The target is an ABM domain-containing protein from Actinomycetes.

Target sequence: MSAEASKGEVVVVTRFKVDPANIEELKAKHDSLVSALRPVASGPREAELGRVDDQTWAVVWRWDTAEQLRTAQQNAQSIPEVAAAFALISDVSGEAVEVAQRV

Starting minibinder: SKEYEEKAKKIKDNHEELKKLILKRAKEKGLDKKYIKVLDNMFPFLDIEQYADDVPVGATLEEIAEVILEKMKEEQ

Folding the sequences together gives this model.
């Protein structure tokens, strides 16, 4: 493995719409999803679900390495908790952010 | 391998077209609408390049989409 393969921390931010009536279920499904991912991908190290407004929410997942994130992406299709969480949301967008500085 | 890397690159380079073809094919097959919605939502977070070994040499994008869809169905 080259030095490029051991890249630093990555933060994935996913924004989406959710029916306000489903927020408590979303919190539970997010918890289950993260719990299911950790044994498979050794991450995310930290996972936050936050509110932008009543209908717009975001998850922020911190990954120690891009390789761990890639492992999660390779296994996402086979993890039922992933599908369960994505079934509750719409207008999904996301981006991966390489961490350049932490203060 | 070199052959794997070339097929994976083709899948990567055509990600958006393959997304459209996979979803179109799922609809044509009459797959459950809830499954299609979830697939659409989670598609950006899937690594479809992992299916390169299942893709025949010289496959068209339509053929690649069929292979990937069938593999994803098997794994759900």
């Amino acid at each position: 493995m080259s030095a490029e393969a051991s890249k630093g921390e990555v933060v994935v931010v996913t924004r989406f719409k959710v029916d306000p009536a489903n927020i408590e279920e979303l919190k539970a499904k997010h918890d289950s999803l993260v719990s299911a991912l950790r044994p498979v991908a050794s991450g995310p190290r930290e996972a936050e679900l936050g509110r932008v407004d009543d209908q717009t929410w975001a998850v922020v997942w911190r990954w120690d390495t891009a390789e761990q994130l890639r492992t999660a992406q390779q296994n996402a299709q086979s993890i039922p908790e992933v599908a369960a969480a994505f079934a509750l949301i719409s207008d999904v967008s996301g981006e991966a952010v390489e961490v350049a500085q932490r203060v | 391998s070199k052959e794997y890397e070339e097929k994976a690159k083709k899948i990567k380079d055509n990600h958006e077209e393959l997304k459209k073809l996979i979803l179109k094919r799922a609809k044509e097959k009459g797959l459950d609408k809830k499954y299609i919605k979830v697939l659409d939502n989670m598609f950006p977070f899937l690594d479809i390049e992992q299916y390169a070994d299942d893709v025949p040499v010289g496959a068209t994008l339509e053929e690649i989409a069929e292979v990937i869809l069938e593999k994803m169905k098997e794994e759900q």

All structures and outcomes here are computed predictions, and none has been tested by experiment.

Computed for binder Gln76 to Leu: weaker binding than the starting design, which is the first incumbent. Gln76, at the binder's tip, only grazes target Gln77, and leucine makes no lasting contact. A polar residue may suit this spot better, and Gln76 stays.

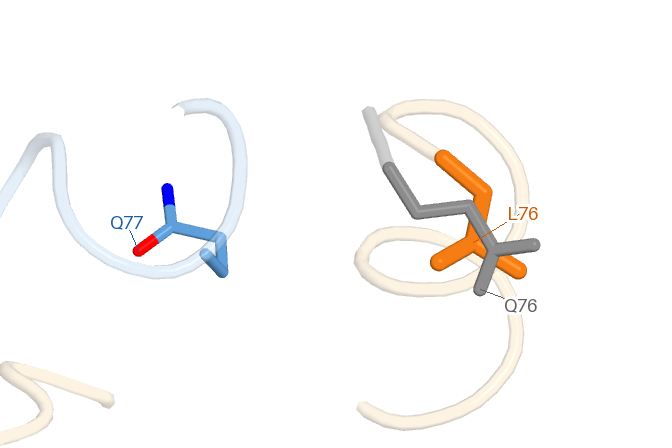
Gln76 to Leu near target Gln77, with the old side chain gray, the new one orange and the target blue. Dashes in these pictures mark polar contacts in a single prediction; the description keeps to bonds found in a majority of the models.

When it comes to Phe45 to Val with Asp47 to Thr, predicted binding gets far worse. In the incumbent, Phe45 on helix 2 rests against target Val12, Thr14, Phe86 and Gly94, while loop residue Asp47 hydrogen-bonds to target Gln73 and Gln74. The mutant cannot be placed reliably on the target. Losing the large ring or the carboxylate could be responsible.

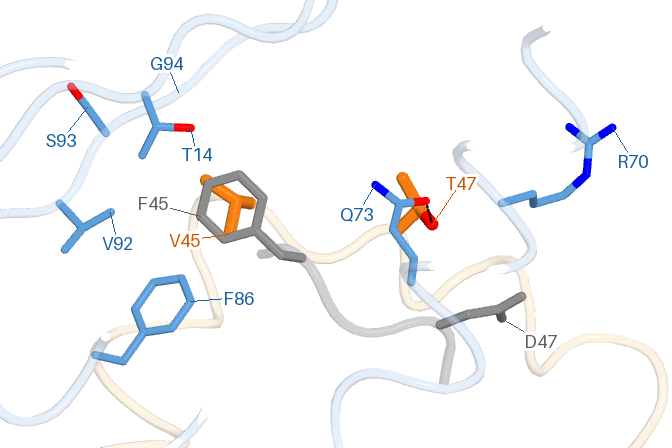
Phe45 to Val and Asp47 to Thr, with target Thr14, Arg70, Gln73 and Phe86.

Asn41 to Phe with Glu75 to Lys: modelled binding deteriorates sharply versus the incumbent, and no dependable complex emerges. Binder Asn41, on helix 2, normally hydrogen-bonds to the backbone of target Phe86 and Ile89, which a phenyl ring cannot do. The charge reversal on helix 4, beside target Gln77, may also contribute.

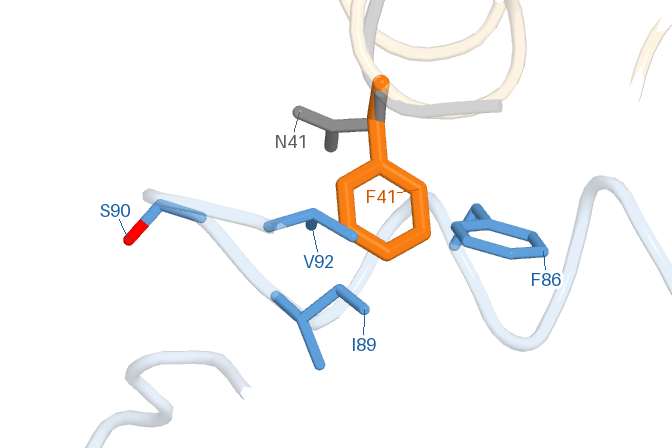
Asn41 to Phe, overlaid on the earlier pose, with target Phe86, Ile89 and Val92.

Computed for Tyr4 to Arg, Val38 to Ile and Met72 to Gln: much weaker binding, with the binder's position uncertain. Binder Val38, on helix 2, fits against target Ala83, Phe86 and Ala87, where isoleucine might be crowded. Binder Met72 touches target Gln77, while Tyr4 has no stable contact. The effects cannot be separated.

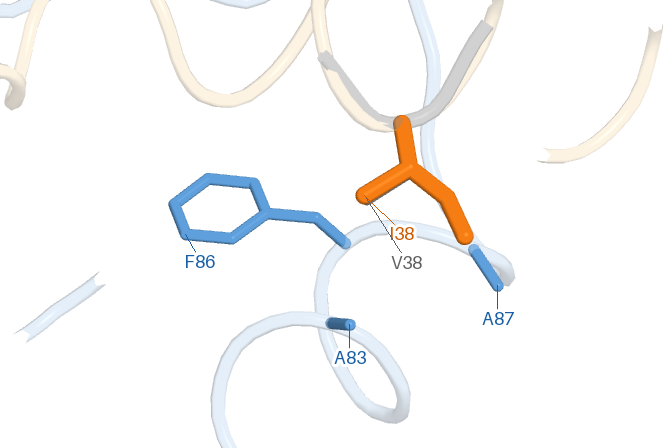
Val38 to Ile, with target Ala83, Phe86 and Ala87.

Now, with Lys37 to Arg and Phe45 to Leu, predicted binding gets far worse, leaving no trustworthy pose. Binder Lys37 donates a hydrogen bond to the backbone of target Ala87, as arginine could in principle. Leucine is hydrophobic but lacks the broad face of Phe45, so this result again suggests, without proving, that the ring matters.

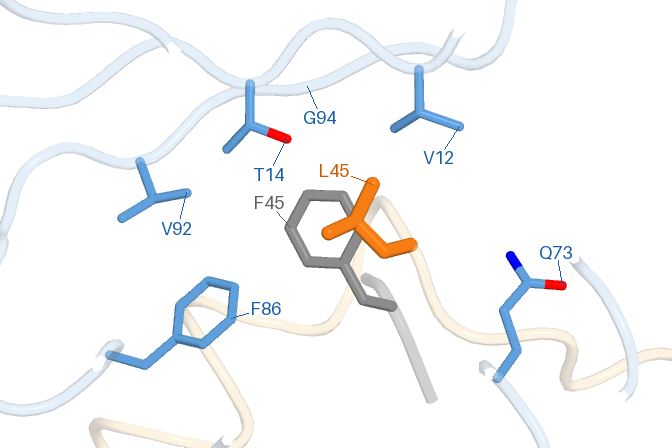
Phe45 to Leu, with target Val12, Thr14, Phe86 and Gly94.

Met72 to Leu: predicted binding improves over the incumbent, and the change is carried forward. Both side chains lean from helix 4 onto target Gln77, and binder Phe45 loses its contact with target Gly94, so the contacts do not explain the gain. Leucine is less flexible than methionine and may steady the local packing.

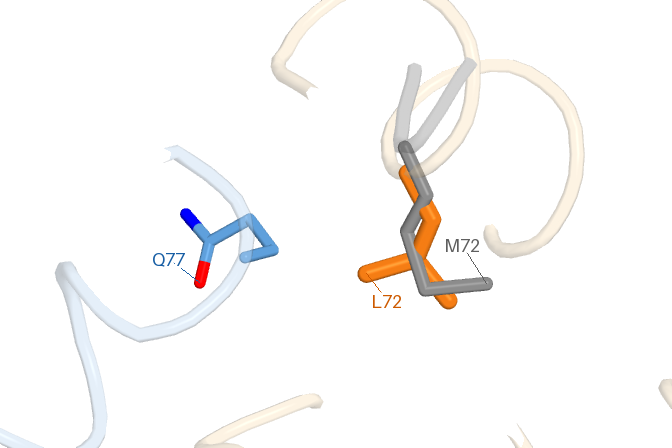
Met72 to Leu beside target Gln77.

Computed for Met42 to Tyr, Phe45 to Thr and Glu75 to Asn: much weaker binding and no reliable placement. Binder Met42, on helix 2, nestles among target Ala76, Val82 and Phe86, a nonpolar patch that may not accommodate tyrosine. The mutant also gives up the Phe45 ring and Glu75, which now hydrogen-bonds to target Gln77.

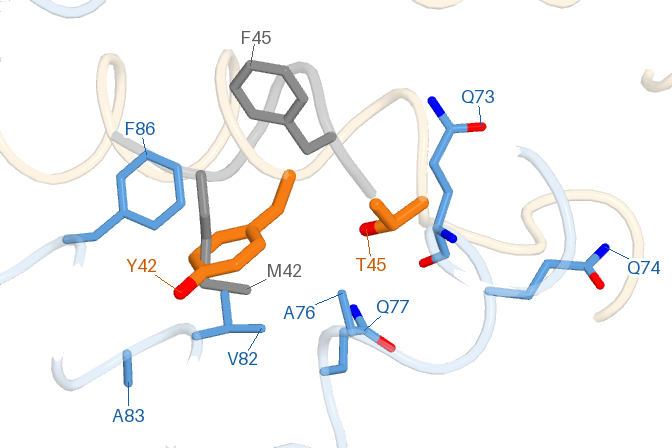
Met42 to Tyr and Phe45 to Thr, with target Gln73, Ala76, Val82 and Phe86.

When it comes to Asp47 to Gln with Tyr51 to Val, modelled binding gets far worse, and the arrangement of the complex becomes doubtful. In the incumbent, Tyr51 on helix 3 hydrogen-bonds to target Gln77, which valine's side chain cannot do. Glutamine lengthens and neutralizes the binder residue facing target Gln73 and Gln74. Either change could upset this polar region.

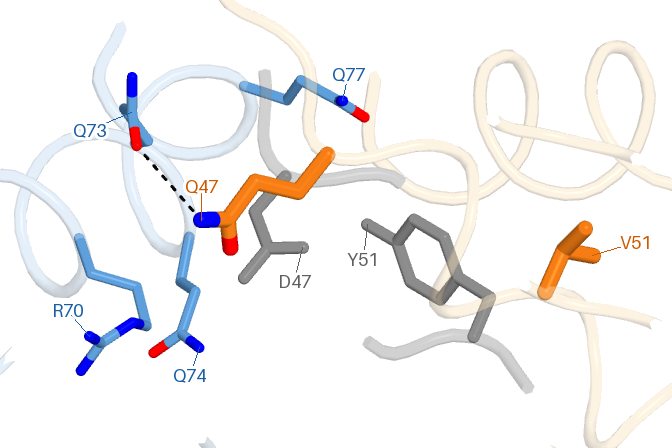
Asp47 to Gln and Tyr51 to Val, with target Arg70, Gln73, Gln74 and Gln77.

Lys37 to Ile: predicted binding deteriorates versus the incumbent. The hydrogen bond from helix 2 to the backbone of target Ala87 disappears, and isoleucine finds no steady partner. Binder Phe45 picks up target Leu69 and Ala72, but that packing apparently does not make up for the loss.

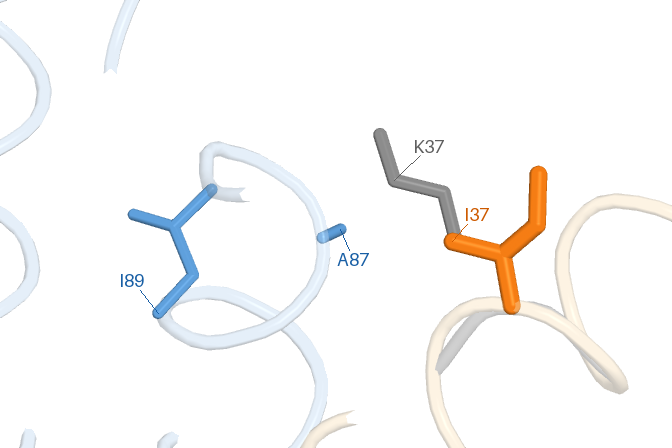
Lys37 to Ile, with target Ala87 and Ile89.

Computed for Glu49 to Asp: weaker binding to the target. Binder Glu49, on helix 3, has no persistent contact, and aspartate merely brushes target Arg70, so the contacts offer little explanation. Aspartate's lower tendency to form helices is one possible cause.

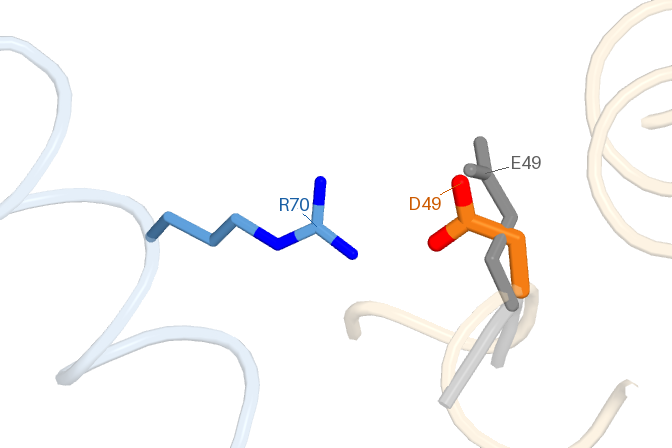
Glu49 to Asp near target Arg70.

Now, with Val57 to Glu and Lys73 to Ile, predicted binding gets better, and this mutant becomes the incumbent. Neither binder position, 57 in a loop or 73 on helix 4, holds a contact with the target before or after. Any benefit is presumably indirect, perhaps through the binder's fold or charge, and cannot be assigned to either change.

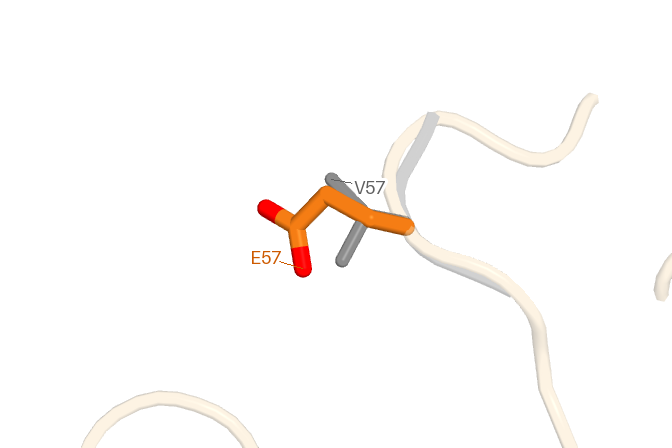
Val57 to Glu, with no target residue near enough to draw.

Leu46 to Asn, Gln50 to Tyr and Gln76 to Asn: modelled binding falls far below the incumbent's, with no credible pose. Binder loop residue Leu46 covers target Ala76 and Gln77, and binder Gln50 hydrogen-bonds to the backbone of target Gln74. Making the first polar and the second bulky may disturb both contacts, whereas binder Gln76 only skims the target.

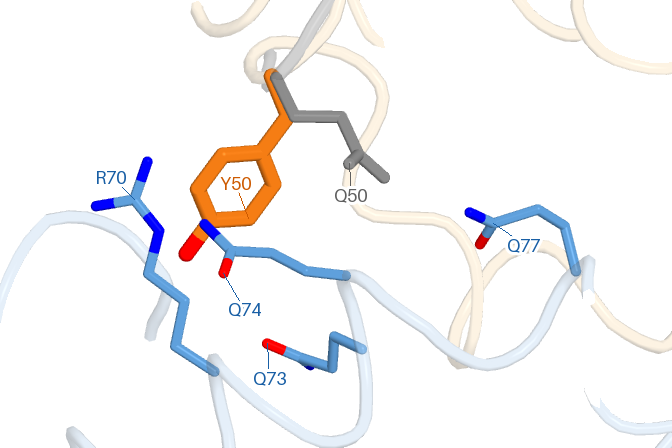
Gln50 to Tyr, overlaid on the earlier pose, with target Arg70, Gln73, Gln74 and Gln77.

Computed for Met42 to His, Glu49 to Tyr and Leu72 to Ile: much weaker binding and an unresolved placement. Histidine would bring a polar ring to target Ala76, Val82 and Phe86, probably a poor substitute for flexible, oily methionine. The accompanying changes, near target Arg70 and Gln77, may share the blame.

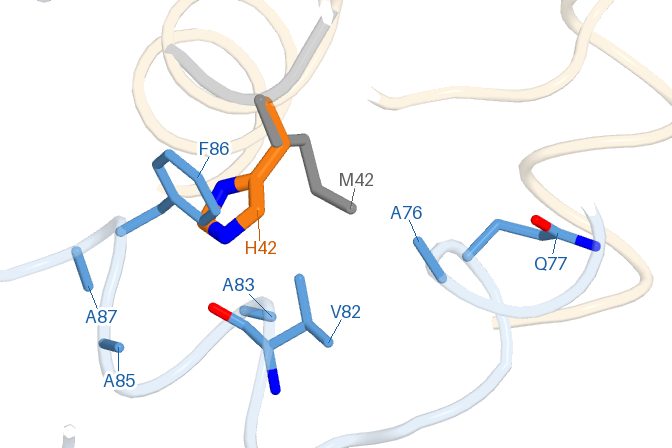
Met42 to His, overlaid on the earlier pose, with target Ala76, Val82 and Phe86.

When it comes to Asp47 to Arg, predicted binding gets far worse. The incumbent's Asp47 forms a salt bridge with target Arg70 alongside its hydrogen bonds to target Gln73 and Gln74. Arginine still lies against these residues but loses the bonds, and binder Leu46 slips off target Ala76. Setting one positive charge beside another likely turns attraction into repulsion.

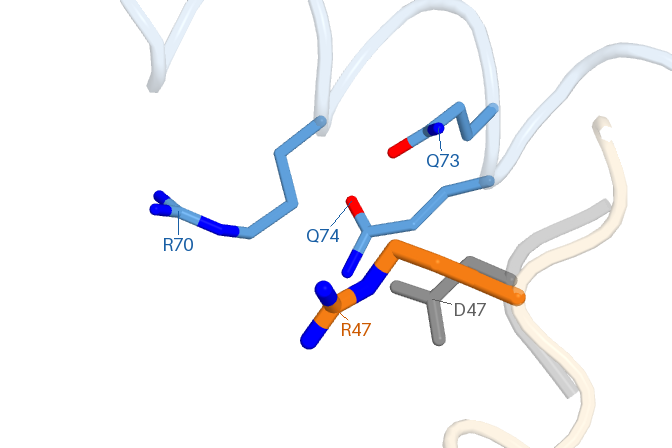
Asp47 to Arg, with target Arg70, Gln73 and Gln74.

Asp13 to Glu with Val38 to Thr: expected binding deteriorates versus the incumbent. Binder position 13, on helix 1, makes no steady contact either way. Thr38 keeps target Ala83 and Phe86 but loses Ala87, while binder Met42 shifts from target Ala76 to Ala83. Threonine swaps a methyl for a hydroxyl, plausibly a poorer match for this nonpolar surface.

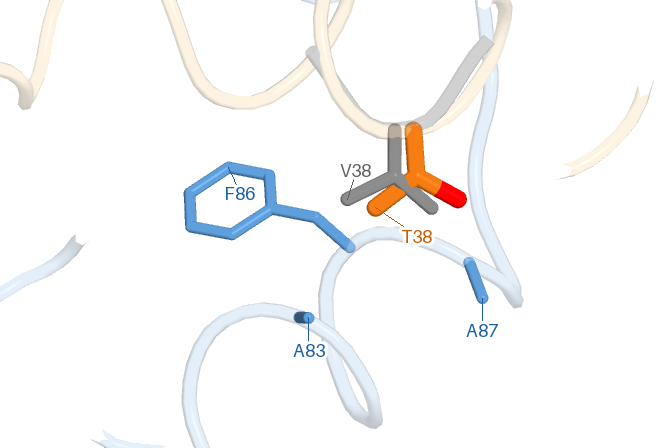
Val38 to Thr, with target Ala83, Phe86 and Ala87.

Computed for Tyr4 to Arg, Glu6 to Lys and Pro44 to His: tighter binding, and all three changes are kept. Binder Pro44 hardly reaches target Gln73, whereas His44 settles against target Phe86 and Gly94, and binder Phe45 gains target Leu69. Removing proline may also relax helix 2. The helix 1 changes make no stable contact, but their contribution cannot be excluded.

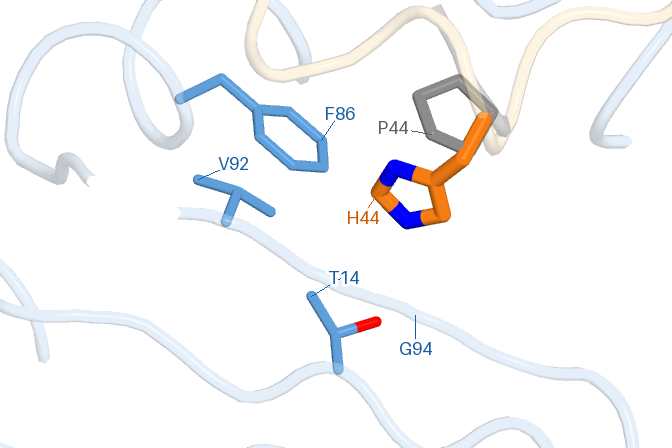
Pro44 to His, with target Thr14, Phe86, Val92 and Gly94.

Now, with Tyr51 to Arg, modelled binding gets far worse. The hydrogen bond to target Gln77 vanishes, binder Asp47 loses its bonds to target Gln73 and Gln74, and binder His44 leaves target Phe86. New contacts, including a hydrogen bond from His44 to target Thr14, do not compensate. Tyrosine seems to help align the whole interface.

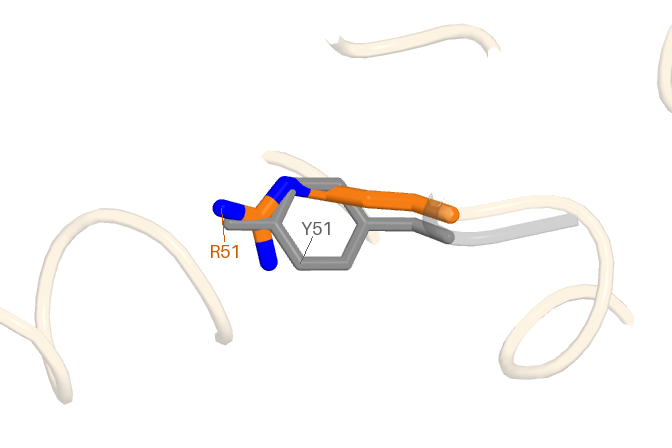
Tyr51 to Arg, with the old binder overlaid on the new pose and no target residue near enough to draw.

Lys37 to Met with Asn41 to Tyr: predicted binding deteriorates steeply versus the incumbent, and no convincing complex forms. Both original side chains hydrogen-bond to the target backbone, at Phe86, Ala87 and Ile89. Methionine's side chain has no donor, and tyrosine is probably too long to stand in for asparagine.

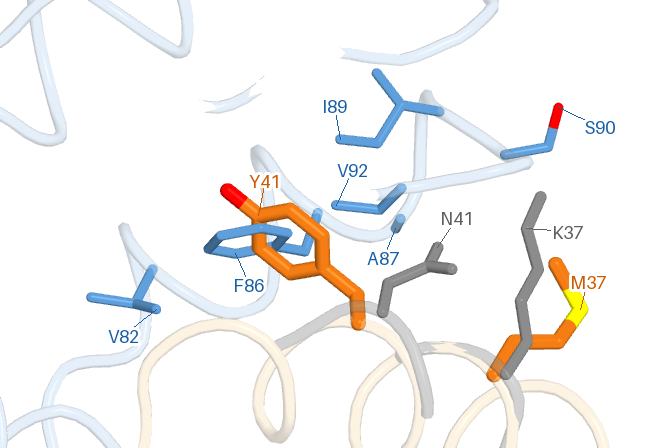
Asn41 to Tyr and Lys37 to Met, overlaid on the earlier pose, with target Phe86, Ala87 and Ile89.

Computed for Asn41 to Ala with Leu72 to Ile: much weaker binding. Ala41 still touches target Phe86 but forfeits the hydrogen bonds to the backbone. Binder Lys37 releases target Ala87, and binder Val38 and His44 part from target Phe86, suggesting that Asn41 anchors its neighbours. Ile72 also loses target Gln77, so the cost may be shared.

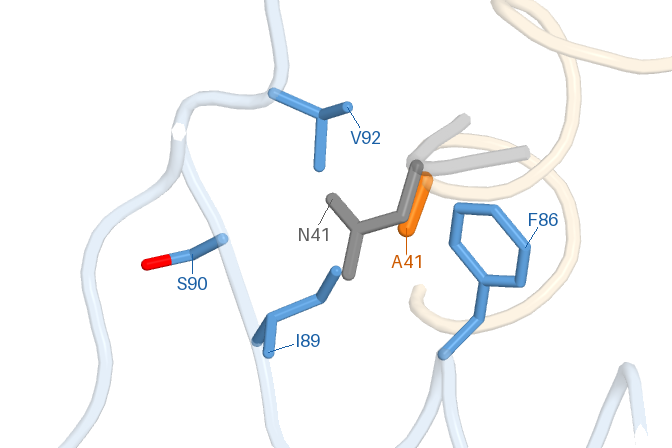
Asn41 to Ala, with target Phe86, Ile89, Ser90 and Val92.

The best design carries Tyr4 to Arg, Glu6 to Lys, Pro44 to His, Val57 to Glu, Met72 to Leu and Lys73 to Ile, and is predicted to bind far better than the start.

Final sequence: SKEREKKAKKIKDNHEELKKLILKRAKEKGLDKKYIKVLDNMFHFLDIEQYADDVPEGATLEEIAEVILEKLIEEQ

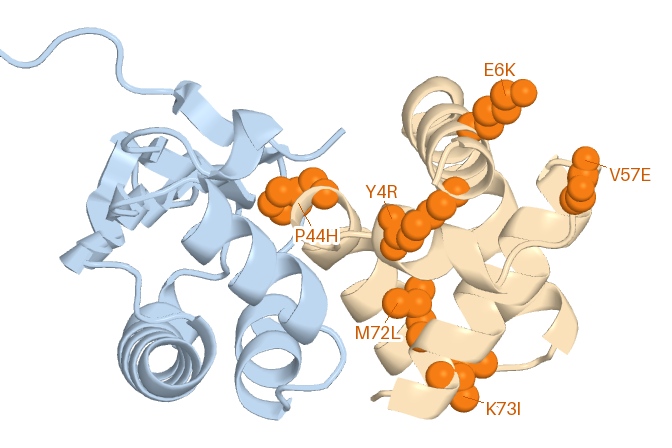
The final complex, with the target pale blue, the binder pale orange and side chains that differ from the start as orange spheres.

The predictions favor a binder whose helix 2 covers the target's nonpolar surface around Phe86, using a compact Val38, a flexible Met42 and the ring of His44. Beside them, the aromatic Phe45 ends up against target Trp61, Leu69, Ala72, Gln73 and Ala76. Two hydrogen-bond donors, binder Lys37 and Asn41, fasten this helix to the target backbone.

On the more polar side, they favor a short, acidic Asp47 facing target Arg70, Gln50 bonding to target Gln74, and a cluster around target Gln77, where binder Leu46 and Leu72 supply packing and Tyr51 and Glu75 supply hydrogen bonds.

Single changes argue strongly against arginine at binder position 47 or 51, and also against Ile37, Asp49 and Leu76. Shrinking Phe45, replacing Asn41 and adding polarity at 38 or 42 also look unfavorable in the predictions, though that evidence comes only from mutants with several changes.